The target is a MobA-like NTP transferase domain-containing protein from Spirochaetota bacteria. The site of interest spans two helices and the loops and strands beside them, close to the N-terminus, and the binder is a 115-residue nanobody.

Target sequence: MMIQTVLLAAGSSSRMGEVKPLLPYQGESLVIHALKAALQASFRVVVVTGFYAERIEEVLKPYRETYAGHLSIIRNPHPEAGQFSSTLCGVRALDPDQTFAITMADLPLVTAGHYTRLVQALAGYEAVRPFCNQVPGHPVLCAAALRPIVLGLPDTATMRELLAGRKVCNLEDDDPAWTTDIDTPEAYQRLIRFSQSTDRPSHPC

Starting nanobody: QLQLVESGGGLVQAGGSMRLSCAASRNIVNFLMGWHRQAPGKQRELVAKIDVDMTFYADSVKGRFTISRDNTKNTVYLQMNSLKVEDTAVYYCAAIDLSEHKSYWGQGTQVTVSS

The two are predicted to dock like this:
Amino acid sequence: MMIQTVLLAAGSSSRMGEVKPLLPYQGESLVIHALKAALQASFRVVVVTGFYAERIEEVLKPYRETYAGHLSIIRNPHPEAGQFSSTLCGVRALDPDQTFAITMADLPLVTAGHYTRLVQALAGYEAVRPFCNQVPGHPVLCAAALRPIVLGLPDTATMRELLAGRKVCNLEDDDPAWTTDIDTPEAYQRLIRFSQSTDRPSHPC
Amino acid sequence: QLQLVESGGGLVQAGGSMRLSCAASRNIVNFLMGWHRQAPGKQRELVAKIDVDMTFYADSVKGRFTISRDNTKNTVYLQMNSLKVEDTAVYYCAAIDLSEHKSYWGQGTQVTVSS
């Protein structure tokens, strides 16, 4: 089943002094790895930019032409309101009445196969959230009926608040890709060492 | 590597019907297929797209146009009914290889709707 995907790329840089979605990995920016997985799994992808919109959009430019009619790039005008404000921007842009995923640009190890596993687990639930060693991960897959629920929440909401009281499948899996977000210099260095080795990264699962 | 050839365009009266065909040089089962159009002085726009089980139509053509595919003939069709003068454009067939992240475009076929 083809889905829609919101790819969040609107966050600010933090301790690295770098624009995190633009950090290189295996010859491409982190955001491109996340984008390729989403594009392979989705009939439509909406990328939400914010603090570094122009720089991120420049990197996405070749994909806009290749995926004309399939990839949308939108800016959150108020990214300072927090990540859920960007989630609202992205979900608002989705076609209604279809299954959708919410994911982040700093998860470079998530593949189209991970999306397939989420879709397979959805039946009978309102959402699927992956877990690795009791840590929640991404993408989060939402049934179509959740779209109006998302849109009824304030900019300051959280994914936890969205899912509270909902019928959610917690997909337990030992693949660290679900939870390997690149949010610190240490996480990035572990990712780089993995690419220079045949061993898997030594992350908590 | 993939070649797309559109046919079926031409002149048609408003209110009439026309069927466009897009012949692919090889198997199209794993491609996201679509029709785009570009009117004089306007940007190219998506008209319709089709995957295995799903279709999408631009609002301006919904209910009037139908996209379909025949995988045994490697062909995609656009049936256009109730044509309007504003449907006048060059129509392009497009294929996206989602695994290779490449797109392929035909040369286009002119559709002219006269009042």
């Amino acid at each position: 089943m083809m889905i829609q995907t919101v790819l969040l790329a609107a966050g600010s840089s933090s301790r690295m002094g770098e624009v995190k979605p633009l950090l290189p990995y295996q010859g491409e920016s982190l955001v491109i790895h996340a984008l390729k997985a989403a594009l392979q799994a989705s009939f439509r992808v909406v990328v939400v930019t914010g603090f570094y919109a122009e720089r991120i959009e420049e990197v996405l430019k070749p994909y806009r032409e290749t995926y004309a009619g399939h990839l949308s790039i939108i800016r959150n005008p108020h990214p300072e309101a927090g990540q859920f404000s960007s989630t609202l921007c992205g979900v608002r842009a989705l076609d209604p009445d279809q299954t959708f995923a919410i994911t982040m640009a700093d998860l470079p190890l998530v593949t189209a196969g991970h999306y397939t596993r989420l879709v397979q687990a959805l039946a009978g639930y309102e959402a699927v959230r992956p877990f690795c060693n009791q840590v929640p991960g991404h993408p989060v897959l939402c049934a179509a009926a959740l779209r109006p629920i998302v849109l009824g929440l304030p900019d300051t909401a959280t994914m936890r608040e969205l899912l509270a009281g909902r019928k959610v499948c917690n997909l337990e899996d030992d693949d660290p890709a679900w939870t390997t977000d690149i949010d610190t210099p240490e996480a990035y260095q572990r990712l780089i060492r993995f690419s220079q080795s045949t061993d898997r990264p030594s992350h908590p699962c | 590597q993939l070649q797309l050839v559109e046919s079926g365009g031409g002149l048609v009266q408003a209110g009439g019907s026309m069927r466009l065909s897009c012949a692919a040089s090889r198997n199209i089962v794993n491609f996201l297929m679509g029709w785009h159009r570009q009117a004089p002085g306007k940007q190219r726009e998506l008209v319709a797209k089709i995957d295995v089980d799903m279709t999408f139509y631009a609002d301006s053509v919904k209910g009037r146009f139908t996209i379909s595919r025949d995988n045994t003939k490697n062909t995609v069709y656009l049936q256009m009914n109730s044509l309007k003068v504003e449907d006048t454009a060059v129509y392009y067939c497009a294929a996206i290889d989602l695994s290779e992240h490449k797109s392929y475009w035909g040369q286009g076929t002119q559709v002219t709707v006269s009042s």

Every structure and binding outcome here is a computational prediction, with nothing measured at the bench. Residues are numbered sequentially along each chain, without an antibody numbering scheme.

At the start, the nanobody's CDR2 loop lies against the target's Met2 and Phe43, while CDR3 meets the helical surface around the target's Tyr67. Between them, CDR1 and the framework touch the target loop running from Ala68 to His70. Each design mutates the best sequence so far, the current lead, and is compared with it.

## Design 1: D97K

D97K reverses the charge of Asp97, a CDR3 residue that only grazes the target's Tyr67. Following this mutation, the nanobody is predicted to bind more weakly, so the starting sequence remains the current lead.

The variant cannot be placed reliably on the target, and such a marginal contact does little to explain why. The aspartate may help shape CDR3.

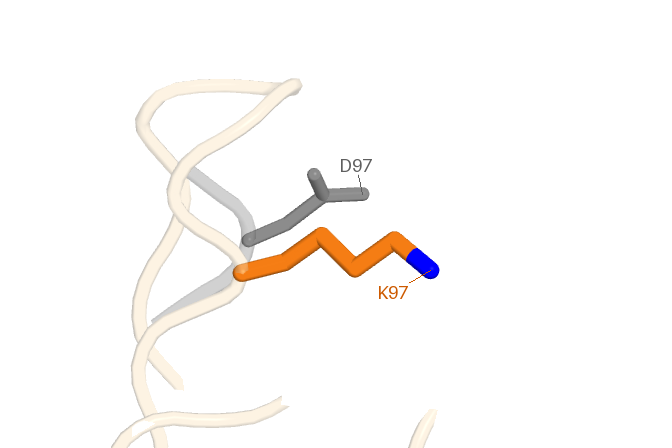
D97K, with the old side chain in gray and the new one in orange; target residues, blue in the close-ups, are too distant to appear here. Throughout, dashed lines are the polar contacts of just the one model drawn; a bond that most other predictions lack is treated as absent in the text.

## Design 2: I96E + S99H

Both mutations fall in CDR3, where Ile96 rests against the target's Tyr67 and Ser99 brushes its Gln40. In the prediction, I96E + S99H appears detrimental to binding, and the pair is dropped.

No dependable bound structure emerges. Putting a charged glutamate where a hydrophobic side chain met an aromatic ring is a plausible cost, though the histidine could contribute too.

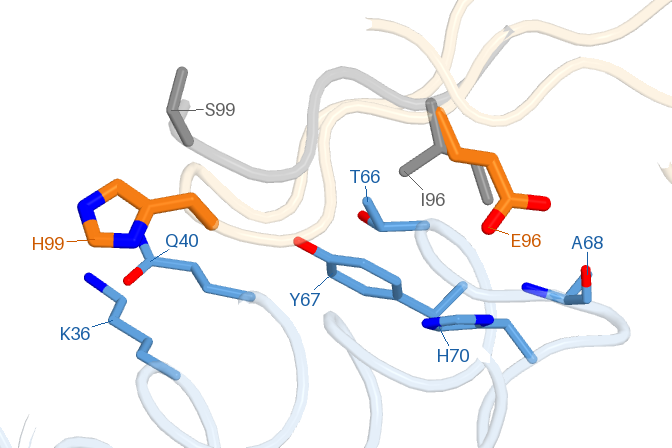
I96E + S99H laid onto the current lead's pose, with target residues including Gln40, Tyr67 and His70.

## Design 3: D51F + S103Q

Asp51 in CDR2 touches the target's Met2, and Ser103 in CDR3 touches its Thr66. The modelled D51F + S103Q variant seems to bind less strongly than the current lead, which stays in place.

The new contacts are uncertain. Both replacements are larger than the originals, so crowding at either position could be responsible.

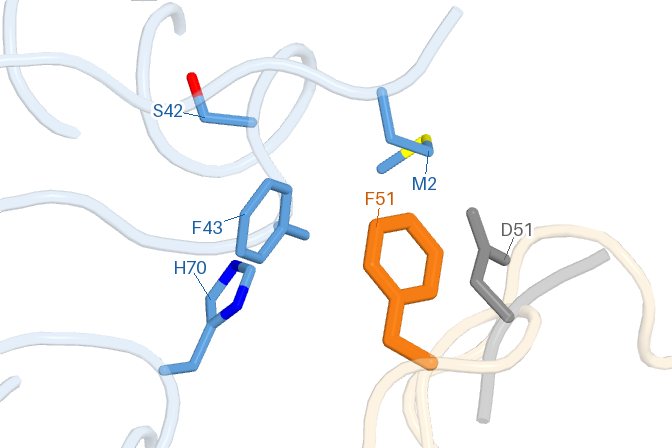
D51F beside the target's Met2, Ser42, Phe43 and His70.

## Design 4: H101N

His101 in CDR3 nestles among the target's Lys36, Gln40 and Tyr67, and forms a hydrogen bond with the tyrosine. Following H101N, predicted binding is weaker, and the histidine stays.

Where this variant would sit is unclear. Asparagine can mimic some of histidine's hydrogen bonding, but it is shorter and has no ring, so it may fill this space poorly.

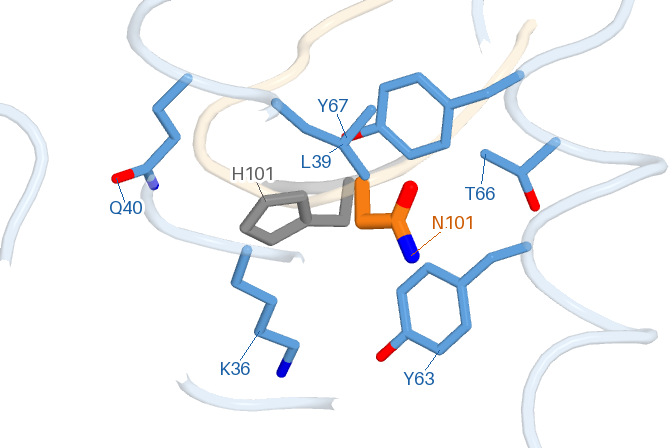
H101N laid onto the current lead's pose, near the target's Lys36, Gln40, Tyr63 and Tyr67.

## Design 5: L98P

L98P puts proline in place of Leu98, a CDR3 residue that leans on the target's Tyr67. The mutation appears beneficial to predicted binding, and this design becomes the current lead.

Pro98 contacts the target's Gln40 instead and makes a hydrogen bond to it through the nanobody's backbone. The nanobody's His101 also gains a contact with the target's Tyr63. Because proline restricts backbone rotation, it may hold CDR3 in a shape that suits these helices.

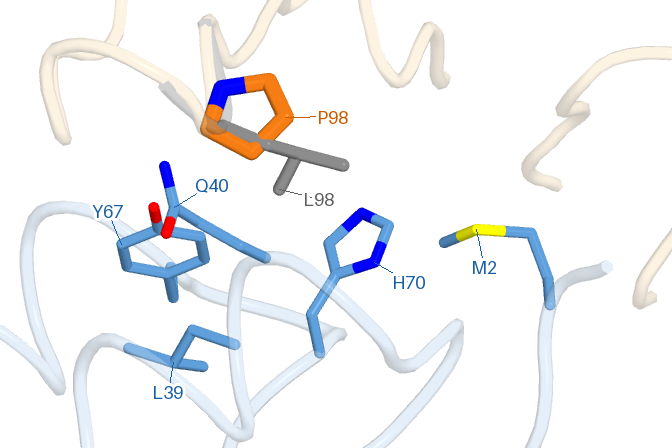
L98P with the target's Leu39, Gln40 and Tyr67 among its neighbours.

## Design 6: P98S + S99R

This pair replaces the nanobody's new Pro98, which engages the target's Gln40, and Ser99, which just reaches the same residue. The P98S + S99R variant is predicted to bind far less strongly than the current lead and is discarded.

There is no trustworthy complex to inspect. Serine may loosen the loop that proline stiffened, or the long, charged arginine may fit badly; this design cannot separate the two.

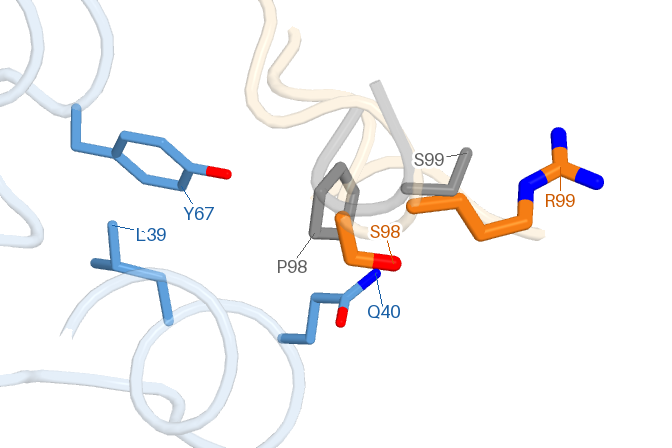
P98S + S99R laid onto the current lead's pose, beside the target's Leu39, Gln40 and Tyr67.

## Design 7: H101R

The nanobody's His101 now touches the target's Lys36, Gln40, Tyr63 and Tyr67, keeping its hydrogen bond to Tyr67. Following H101R, computed binding is much weaker, so the current lead is unchanged.

The variant finds no convincing position on the target. Arginine probably reaches too far for a space that suits a compact ring, and it would bring positive charge near the target's Lys36.

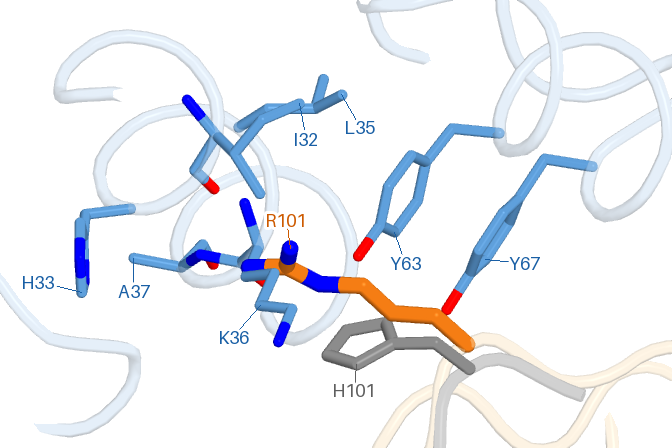
H101R laid onto the current lead's pose, with target residues including His33, Lys36, Tyr63 and Tyr67.

## Design 8: K49Q + M54Y

In CDR2, Lys49 forms hydrogen bonds with the target's His70 and with the backbone of its Phe43 and Gly69. Nearby, the nanobody's Met54 lies against the target's Met2, Phe43 and Gln98. K49Q + M54Y appears highly detrimental to predicted binding, and neither mutation is kept.

The bound arrangement is unresolved. Glutamine, shorter and uncharged, may fail to reproduce lysine's hydrogen bonds, while a rigid tyrosine may not fit where flexible methionine does. Either could account for the loss.

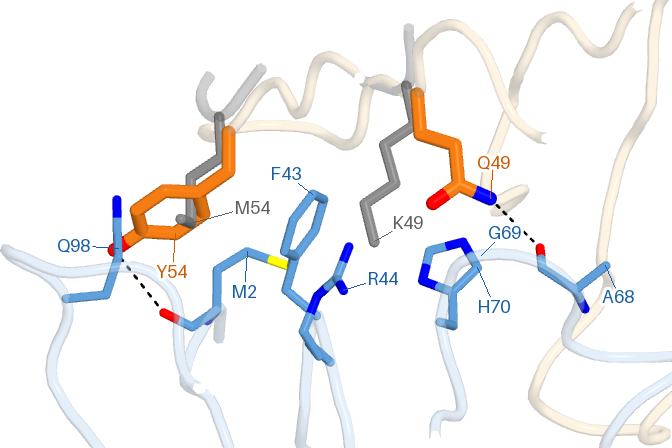
K49Q + M54Y near the target's Met2, Phe43, Gly69, His70 and Gln98.

## Design 9: H101L

H101L gives the nanobody a purely hydrophobic side chain where histidine meets the target's Lys36, Gln40, Tyr63 and Tyr67. In the prediction, this variant seems to bind far less strongly than the current lead, and it is set aside.

Its contacts cannot be read with confidence. Leucine's side chain cannot form the hydrogen bond to Tyr67, which suggests that filling the space with a similar volume is not enough.

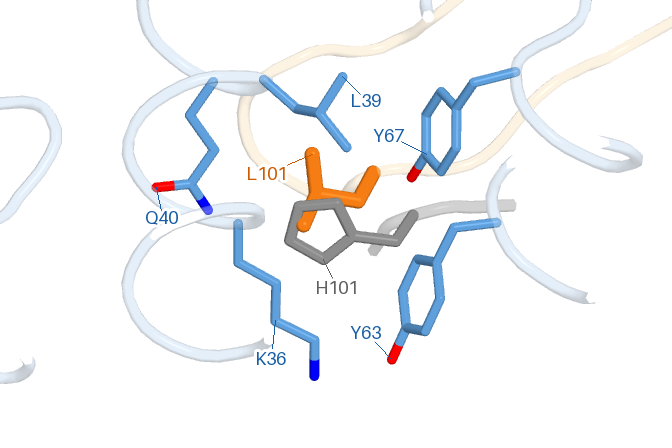
H101L among the target's Lys36, Leu39, Gln40, Tyr63 and Tyr67.

## Design 10: S99Q

Ser99 in CDR3 makes only glancing contact with the target's Gln40. Following S99Q, the nanobody is expected to bind about as strongly as before, and the current lead keeps its serine.

Gln99 skims the same residue just as lightly. This position probably sits at the rim of the interface, where either neutral polar side chain will do.

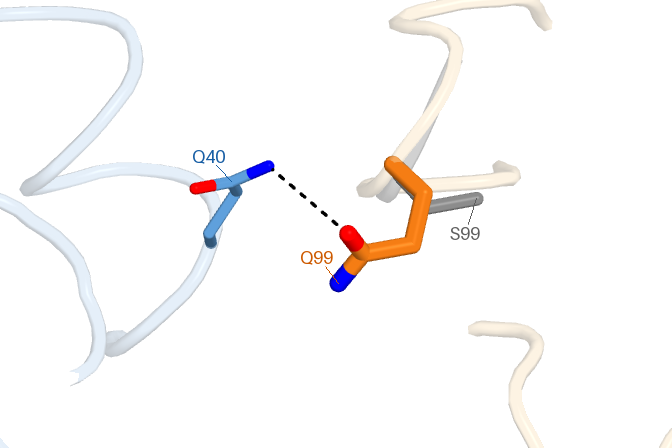
S99Q next to the target's Gln40.

## Design 11: D51R + F56Y

In the current lead's CDR2, Asp51 touches the target's Met2 and Phe43, while Phe56 touches its Phe43 and Asp95. D51R + F56Y appears beneficial to modelled binding, and both mutations carry forward.

Arg51 keeps the old contacts and adds hydrogen bonds to the target's backbone at Leu39, Gln40 and Ser42. Tyr56 stays against Phe43 but no longer meets Asp95. Elsewhere, the nanobody's Val52 gains contact with the target's Met2, and framework His36 loses the target's Ala68. The new hydrogen bonds or the removal of aspartate's charge may help, but the tyrosine's share is unknown.

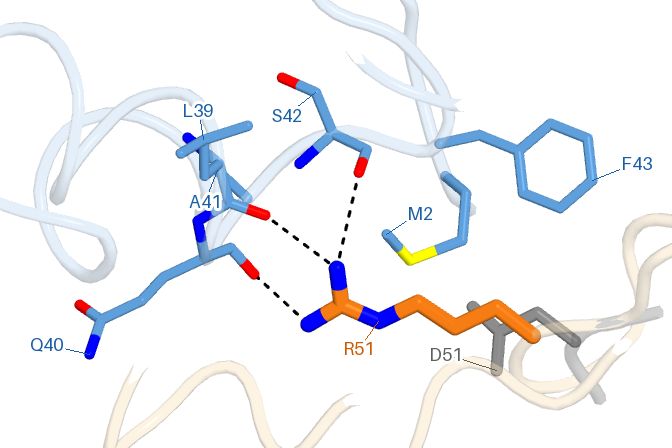
D51R with the target's Met2 and the stretch from Leu39 to Phe43.

## Design 12: L32E

Leu32 in CDR1 sits against the target's His70. The L32E variant is predicted to bind much less strongly than the current lead, so leucine is retained.

No reliable binding geometry comes out of it. The leucine lies between the CDR2 and CDR3 contact patches, where a glutamate would probably have to shed water without finding a good partner for its charge.

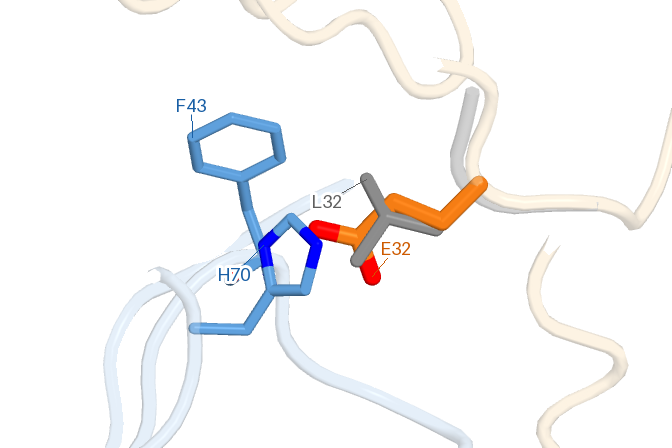
L32E beside the target's Phe43 and His70.

## Design 13: H101W

In the current lead, His101 contacts the target's Lys36 and Tyr63, along with its hydrogen bond partner Tyr67. Following H101W, predicted binding falls sharply, and the mutation is rejected.

The variant's placement is uncertain. Tryptophan offers both an aromatic surface and a hydrogen bond donor, but its larger ring system may crowd the helices or put that donor out of position.

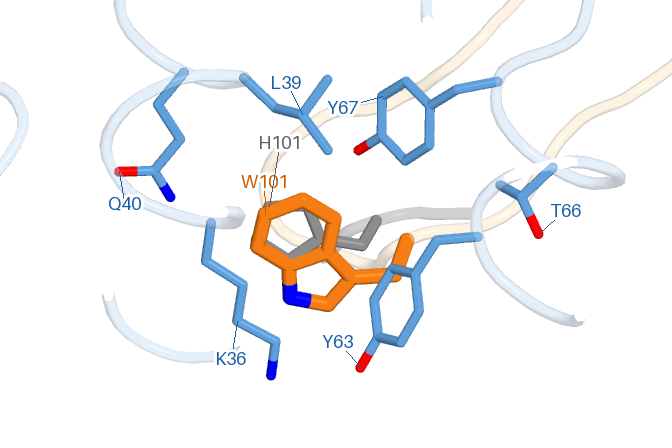
H101W near the target's Lys36, Gln40, Tyr63 and Tyr67.

## Design 14: V52E

V52E introduces a negative charge in CDR2, where Val52 touches the target's Met2. The mutation appears to benefit computed binding and joins the current lead.

Glu52 touches the same methionine, so the contacts do not explain the gain. A polar side chain may simply suit a partly exposed spot near the target's N-terminus.

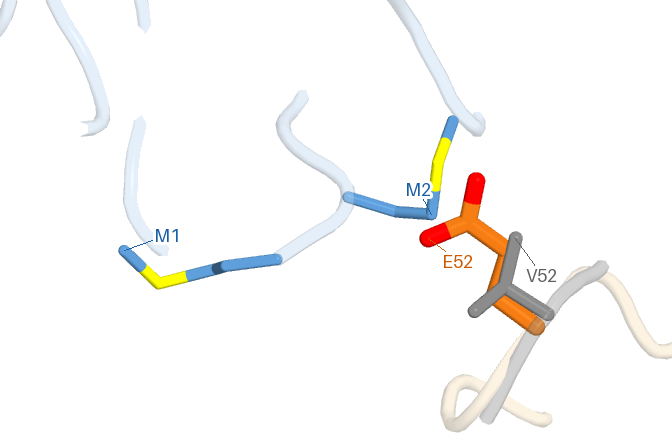
V52E alongside the target's Met1 and Met2.

## Design 15: R51H

The nanobody's Arg51 rests on the target's Met2 and Phe43 and forms hydrogen bonds with its backbone at Leu39, Gln40 and Ser42. The modelled R51H variant seems to bind more strongly than the current lead and takes its place.

His51 keeps Met2 and Phe43 but gives up those hydrogen bonds, so they appear dispensable. The nanobody's Leu32 now reaches the target's Met2, and its His101 regains the target's Gln40. Meanwhile, Glu52 and Met54 in CDR2 lose the target's Met2 and Gln98, respectively. A compact, polar ring may let the whole interface settle more comfortably.

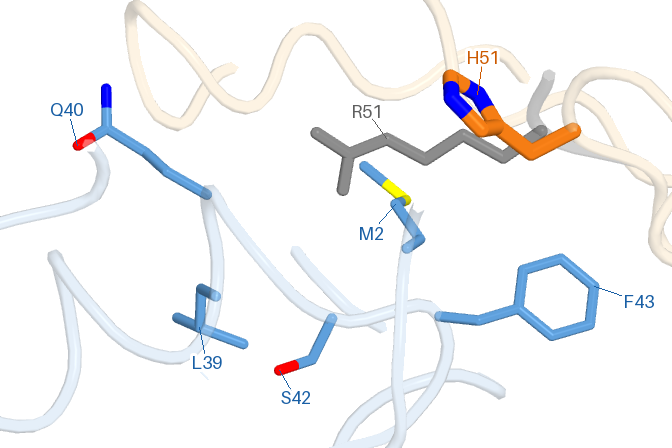
R51H with the target's Met2, Leu39, Gln40, Ser42 and Phe43.

## What this target wants from a binder

Design 15 is the best of the series, with far stronger predicted binding than the start and a confidently modelled interface. Relative to the starting nanobody, it carries D51H + V52E + F56Y + L98P.

Final nanobody: QLQLVESGGGLVQAGGSMRLSCAASRNIVNFLMGWHRQAPGKQRELVAKIHEDMTYYADSVKGRFTISRDNTKNTVYLQMNSLKVEDTAVYYCAAIDPSEHKSYWGQGTQVTVSS

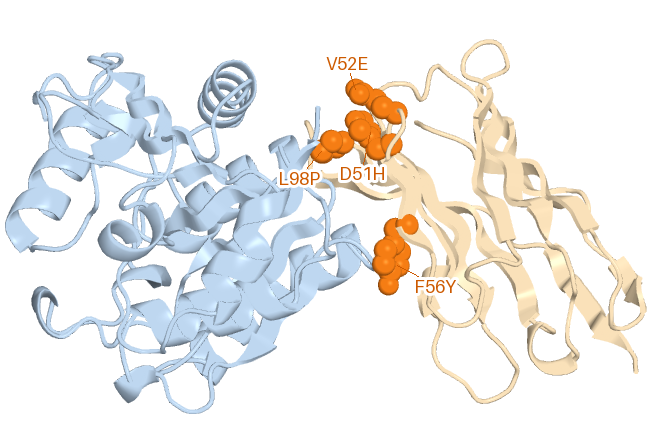
The final complex, with the target in pale blue, the nanobody in pale orange and the side chains that differ from the start as orange spheres.

Against the target's helices, the predictions favor histidine at nanobody position 101, where it fits among the target's Lys36, Gln40 and Tyr63 and forms a hydrogen bond with its Tyr67. Asparagine, arginine, leucine and tryptophan all fare worse. Proline is preferred to leucine at position 98, probably for loop shape, since its direct contacts do not persist in the final complex. In CDR1, hydrophobic Leu32 bridges the site, touching the target's Met2, Tyr67 and His70.

Around the target's Met2 and Phe43, the predictions favor histidine over arginine at nanobody position 51, with glutamate next door at 52. The nanobody's Lys49 supplies hydrogen bonds to the target's backbone, Met54 and Tyr56 cover the target's Phe43, and Ile96 meets its Tyr67 and His70. These are sensible to keep, although each was changed only as part of a pair.

The changes to avoid, by these predictions, are replacing the nanobody's His101, putting a negative charge at position 32 and reversing the charge of Asp97. Position 99 has some freedom, accepting either serine or glutamine.